# A minibinder against pyridoxal phosphate homeostasis protein

The target was the pyridoxal phosphate homeostasis protein of Saprospirales, or possibly one domain of it.

Target sequence: MLEKILQELAAHQTQLVAVSKTHPASTIRRIYDAGQRDFGENKVQEITDKQEELPADIRWHFIGHLQTNKVKYITPFVHLIHSVDSAKVLKEINKRAGNDERRVDCLLQFKIAEEDTKYGLTLAEARELLQSDRYRAMENIRIVGVMGMATFTDDEQQVRTEFRRLKTIFDTLKQEFFADADHFKEISMGMSGDYQLAMEEGSTMVRIGSLIFGERDYQ

Starting binder, a helical protein of 89 residues: MSKKEEYLKEAEEIVKQIDRGYEEAYKAAEEFLKVLEEYESGKSKFKSVEEIRKKLQEIISDHRYDIHESPSLYKKFKELLKLAKKILS

Here is the predicted structure of the unmutated complex.
Amino acid sequence: MLEKILQELAAHQTQLVAVSKTHPASTIRRIYDAGQRDFGENKVQEITDKQEELPADIRWHFIGHLQTNKVKYITPFVHLIHSVDSAKVLKEINKRAGNDERRVDCLLQFKIAEEDTKYGLTLAEARELLQSDRYRAMENIRIVGVMGMATFTDDEQQVRTEFRRLKTIFDTLKQEFFADADHFKEISMGMSGDYQLAMEEGSTMVRIGSLIFGERDYQ
Amino acid sequence: MSKKEEYLKEAEEIVKQIDRGYEEAYKAAEEFLKVLEEYESGKSKFKSVEEIRKKLQEIISDHRYDIHESPSLYKKFKELLKLAKKILS
């Protein structure tokens, strides 16, 4: 399954983030031994425990909602934070990354689904952030793209429309704020149920779990 | 039994079929079902069907990564949403 998914993604120049939540380090190690280096976690305690136990050349992605009081635990090692949806959390990332003498790459997370009522930016909020002197002063972060999740639905046309909306947001921000920035290039969208549609609509990074790791065996 | 009672019974069966080793997904499905059961029995604490729909969407949103842990879970939650639409219509 891993090889088949990777072949499919390579045909679209799309990266895999293997979502390792709930899997033990030994299971992750098997996929690592097969060559995978990008792994994603949605809980801070889980990503930190796994980072301490697993090889140092894993690129850890944080893909869940990030509370400001937990930022300090991941800035020492995190490769990419997908879930930045406020100036407050970005400020905390910048502060903690500076303390760790690192520059941390971030994606701005956008509301594109019907059920996105709690988290995610609007384009207007992103513009306000990116125009601010506060953002311009942030030296320890780098915005490298956008992230979103489509509505949980059987309606493929709705999902395509929502992914296209994220692509449009990406293109707009590239033109307005990042025209000279080769590093602003990532569109993180697509999960197990919709990654093929996401690839067709321009995703550069998909977040896939069980199709990669197989079923968990609980007795 | 009414049509809505039949849909609720179908939702109950779907939740029973979820592998309990997926603890967070199972908990989400139980919460989802409880919201529907309370509505059908006239015991809902929500003021309107729209508030109920919002609560169901919130459960899905809070458990996005849990629901995607297996193809079976993904399919079961899609069926639960379809049944919820029929019960709440």

The site on the target consisted mostly of loops. It offered nonpolar surface at M149, F152 and M191, positive charge at K21, K118 and R216, and negative charge at E115, D116 and D154. The binder faced it chiefly with helices 3 and 4.

Each variant was made from the reference, the best design up to that point, and compared with it. All structures and all effects on binding were computed, not measured. Mutated positions always belong to the binder.

## E58->R + Y74->E

On helix 3, E58 formed a salt bridge with target K118; on helix 4, Y74 lay against target F152 and G193. Computed binding went up, and the variant became the reference.

R58 stayed against target K118 while engaging target D116 through a salt bridge and a hydrogen bond to its backbone. E74 only grazed the site. Arginine's reach to the acidic loop plausibly helped, although neither mutation was tested alone.

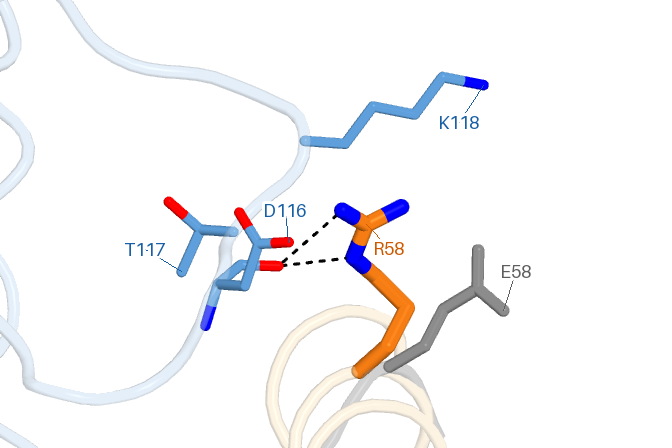
E58->R beside target D116, T117 and K118, with the old side chain gray, the new one orange and target residues blue. Throughout, dashed lines are the polar contacts of just the one model drawn; some don't hold up in repeat predictions, and the text doesn't count them.

## R58->L + I60->R + K78->F + L81->V

R58 and K78 paired with target D116 and D154, respectively, while I60 and L81 rested on target F152. The calculation strongly disfavored this variant.

No reliable binding arrangement emerged. Removing two salt-bridging groups while disturbing the nonpolar cover of target F152 may have been too much.

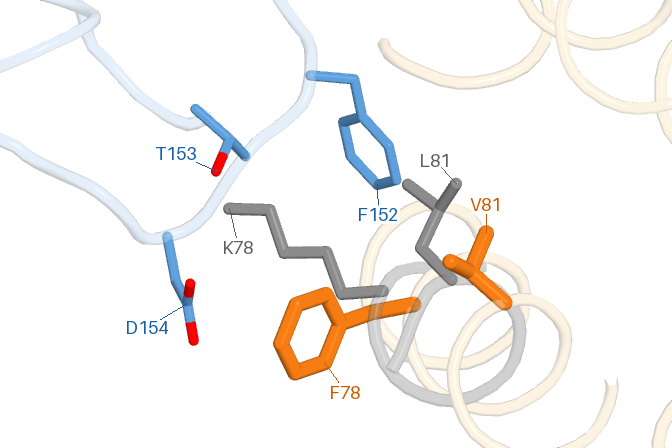
K78->F and L81->V near target F152, T153 and D154.

## Q57->E + S70->P + E74->Y + K78->L

Q57 touched target E115, loop residue S70 touched target E215, E74 skimmed the surface, and K78 bridged to target D154. The variant was inferior by the score.

Y74 and L78 both met target F152, but the bridge was gone. Binder E69 also traded its salt bridge to target K21 for hydrogen bonds elsewhere, perhaps a poor exchange.

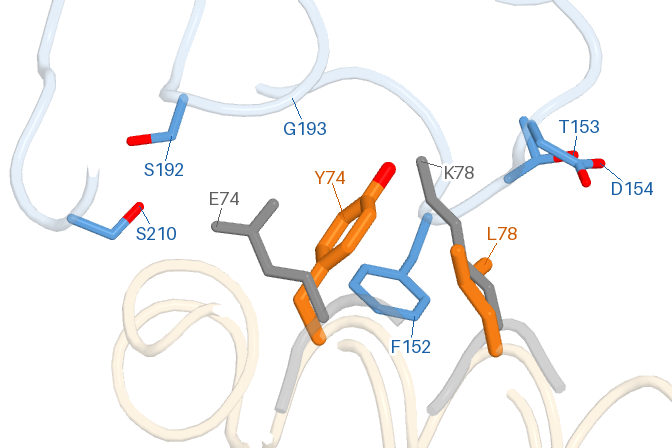
K78->L and E74->Y with target F152, D154 and G193.

## S61->R + D66->S + I67->L + S70->E

S61 had only glancing contacts, D66 paired with target K21, and I67 and S70 leaned on target F152 and E215, respectively. Computed binding fell sharply.

R61 gained a salt bridge to target E115, but S66 offered target K21 only a hydrogen bond. That lost charge pair was one possible cause.

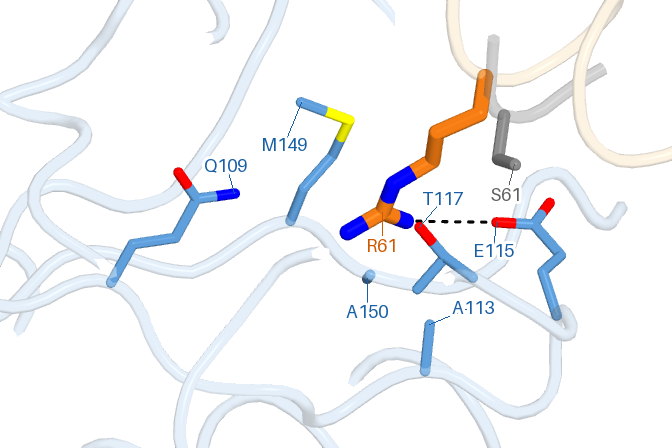
S61->R among target E115, T117 and M149.

## Y22->H + P71->Y

Loop residue Y22 brushed target E215 and R216, and P71, at the start of helix 4, sat against target S210 and E215. The mutations were predicted to diminish binding greatly.

H22 made no lasting contact, while Y71 kept proline's partners. Binder R58, R64 and Y65 each lost a contact, suggesting that helix 3 had shifted.

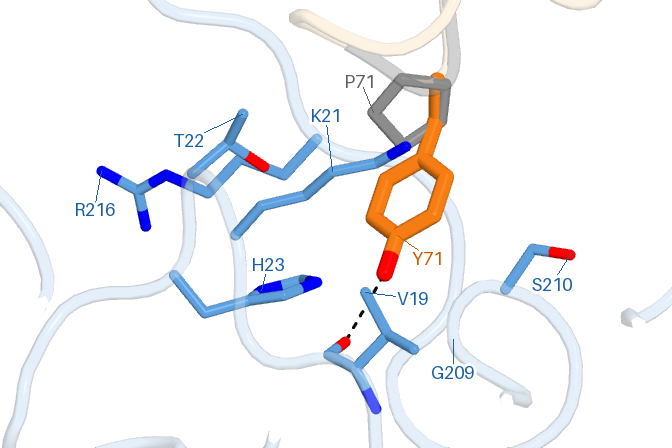
P71->Y near target K21, S210 and R216, with the old binder superimposed on the new pose.

## Q57->Y + D66->E + E69->L + E74->F

Q57 contacted target E115, D66 and E69 both formed salt bridges with target K21, and E74 hardly met the target. This variant was far inferior by the score.

The complex could not be modelled with confidence. Lengthening one acidic partner of the lysine and removing the other was a plausible liability.

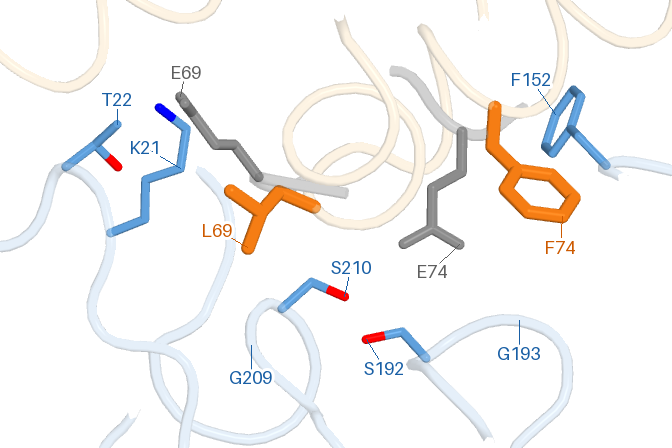
E69->L and E74->F with target K21, T22 and F152.

## P71->Y + E74->Y

P71 rested on target S210 and E215, while E74 lay loosely by target F152. The pair of tyrosines was heavily disfavored by the calculation.

The binder's placement was too uncertain for contacts to explain this. Both variants containing Y71 fared badly, hinting that a large ring suited this helix start poorly.

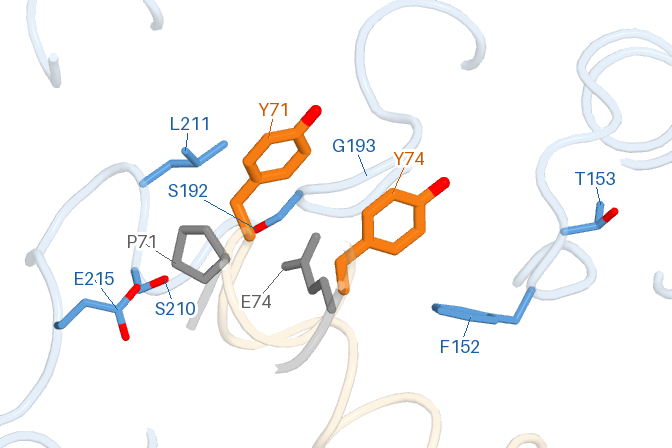
P71->Y and E74->Y beside target F152, S210 and E215.

## Y65->R + K78->E

Y65, on helix 3, nestled among target K21, N42, I63, M149 and M191, hydrogen-bonding to target R207 and the I63 backbone. K78 paired with target D154. Computed binding dropped steeply.

R65 kept the backbone bond but lost much of the ring's packing and the bond to target R207, and E78 lost the salt bridge. A flexible cation was probably a poor substitute for tyrosine, though the charge reversal may also have mattered.

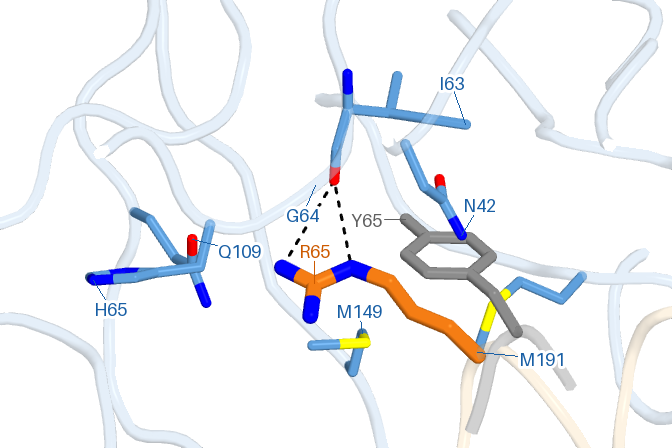
Y65->R among target N42, I63, M149 and M191.

## R58->E + S70->K

R58 held target D116 and K118, and S70 adjoined target E215. The calculation disfavored the variant.

K70 still touched target E215, whereas E58 had no stable partner, supporting the inference that arginine was useful at position 58.

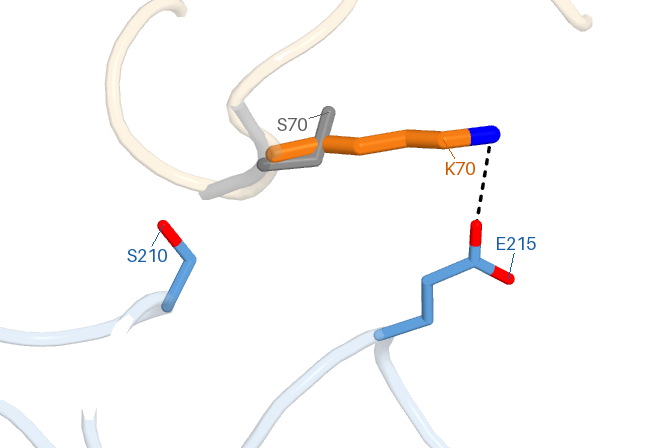
S70->K next to target S210 and E215.

## K55->R + H68->E

On helix 3, K55 made no persistent target contact. H68 lay on target F152 and M191, its backbone hydrogen-bonded to target S210. The mutations were predicted to boost binding, and both were carried forward.

E68 added hydrogen bonds to the side chain of target S192 and the backbones of target S192 and G209. Loop amides and a hydroxyl generally suit a carboxylate. Since R55 stayed clear of the target, E68 was the likelier contributor, though it was not isolated.

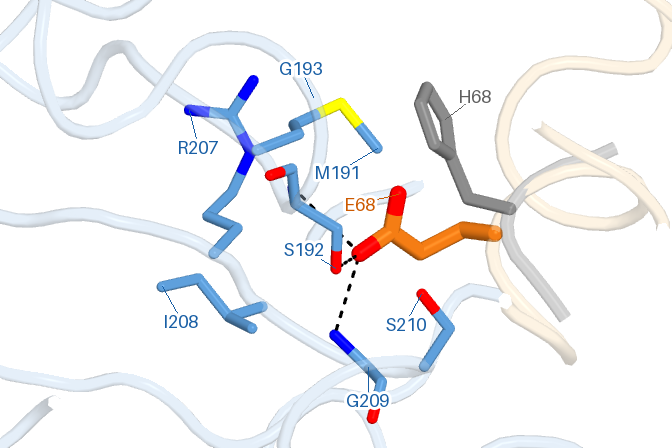
H68->E with target M191, S192, G209 and S210.

## E68->T + P71->E

E68 held its hydrogen-bond network, and P71 contacted target S210, G214 and E215. By the score, the variant was markedly inferior.

T68 scarcely reached the target, and E71 lay against target L211 instead. Threonine, short and neutral, presumably could not sustain the network; losing proline may have added to the cost.

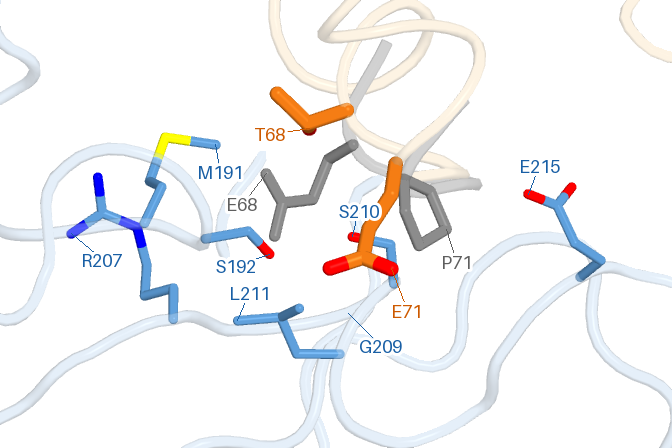
E68->T and P71->E near target S192, S210, L211 and E215.

## Y22->N + F77->Y

Y22 now hydrogen-bonded to target E215 and the R216 backbone, while F77, on helix 4, abutted target F152. Computed binding went down.

Y77 preserved its contact, but N22 turned to target Y218, and binder D19 and G21 lost their hydrogen bonds to the target. A loosened binder loop was a reasonable explanation.

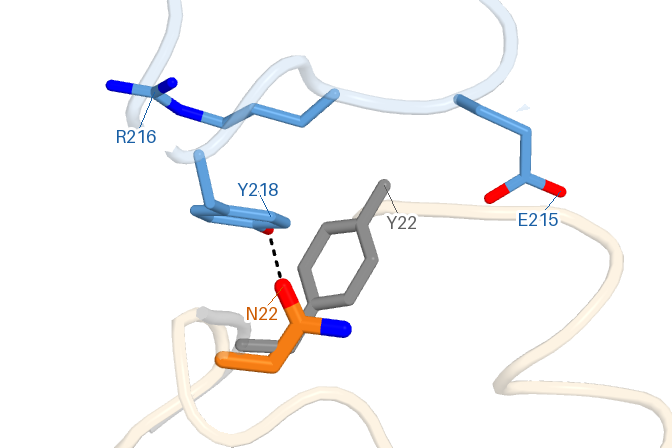
Y22->N beside target E215, R216 and Y218.

## E40->V + Q57->G + K78->L + A84->G

E40 on helix 2 and A84 on helix 4 had no regular target partners. Q57 touched target E115, and K78 touched target F152 and bridged to target D154. The calculation favored this variant, which became the reference.

L78 lay against target F152 and T153, G57 kept little contact, and V40 and G84 remained outside the interface. Nonpolar packing might have offset the lost bridge, but L78 had also appeared in a disfavored variant, and the contacts did not clearly explain the gain.

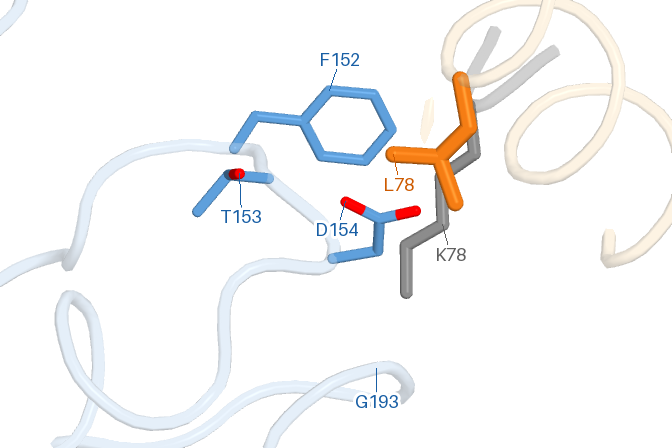
K78->L with target F152, T153 and D154.

## D66->K + E69->D

D66 and E69 shared target K21, and E69 also engaged target T22 and R216. A large loss of binding was predicted.

K66 sat near the like charge of target K43, and the shorter D69 retained only the bridge to target K21. Repulsion and reduced reach may both have contributed.

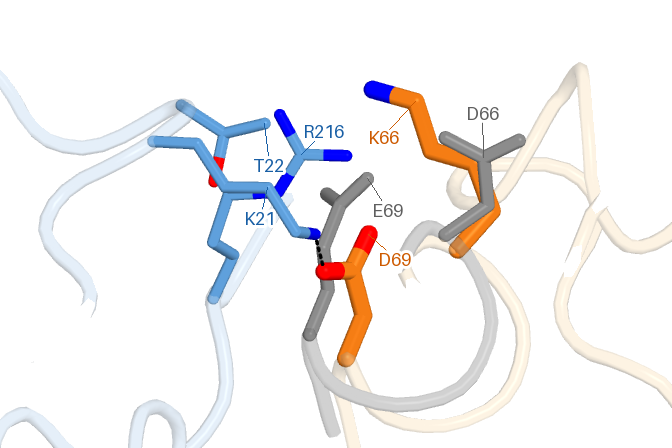
E69->D and D66->K near target K21, T22 and R216.

## I60->K + E74->S

I60 pressed against target F152, which E74 only brushed. The variant proved inferior by the score.

Both new residues touched that ring, and K60 added a salt bridge to target E115 and a hydrogen bond to the target F152 backbone. Binder R58, Y65 and E68 each lost a contact, however, so the additions may have come at the expense of better interactions.

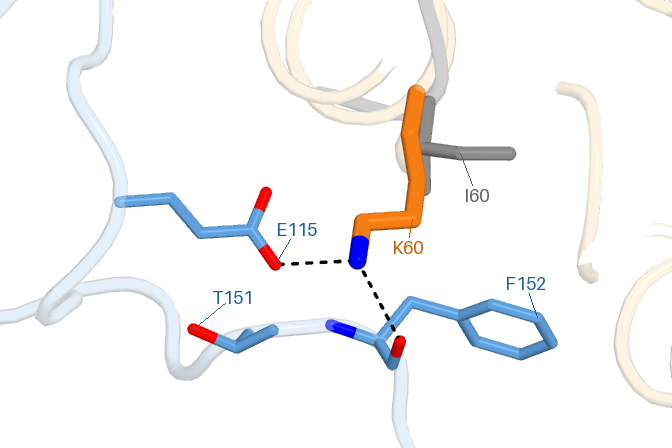
I60->K beside target E115, T151 and F152.

## The resulting design

The best design carried E40->V + K55->R + Q57->G + E58->R + H68->E + Y74->E + K78->L + A84->G. It was far superior to the start by the score, and its interface was predicted with confidence.

Final sequence: MSKKEEYLKEAEEIVKQIDRGYEEAYKAAEEFLKVLEEYVSGKSKFKSVEEIRKRLGRIISDHRYDIEESPSLEKKFLELLKLGKKILS

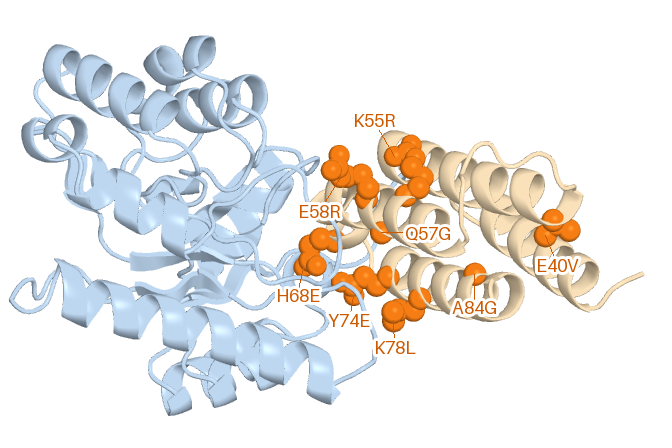
The final complex, with the target pale blue, the binder pale orange and side chains that differ from the start as orange spheres.

## What the target wants from a binder

The predictions favored an interface centered on binder helix 3: arginine at 58 for target D116, tyrosine at 65 for combined packing and hydrogen bonding, and glutamate at 68 for target S192 and G209. Aspartate at 66 and glutamate at 69 complemented target K21.

Around target F152, the preferred design placed nonpolar binder residues I60, I67, F77, L78 and L81. At the edge, it kept compact P71 against target S210 and E215, and aromatic Y22 against target R216.

The calculation disfavored variants with positive charge at binder positions 60, 65 or 66, shorter side chains at 68 or 69, or replacements for Y22 or P71. Because mutations always came in groups, these preferences remained inferences. A new salt bridge did not ensure better computed binding when established contacts were lost alongside it.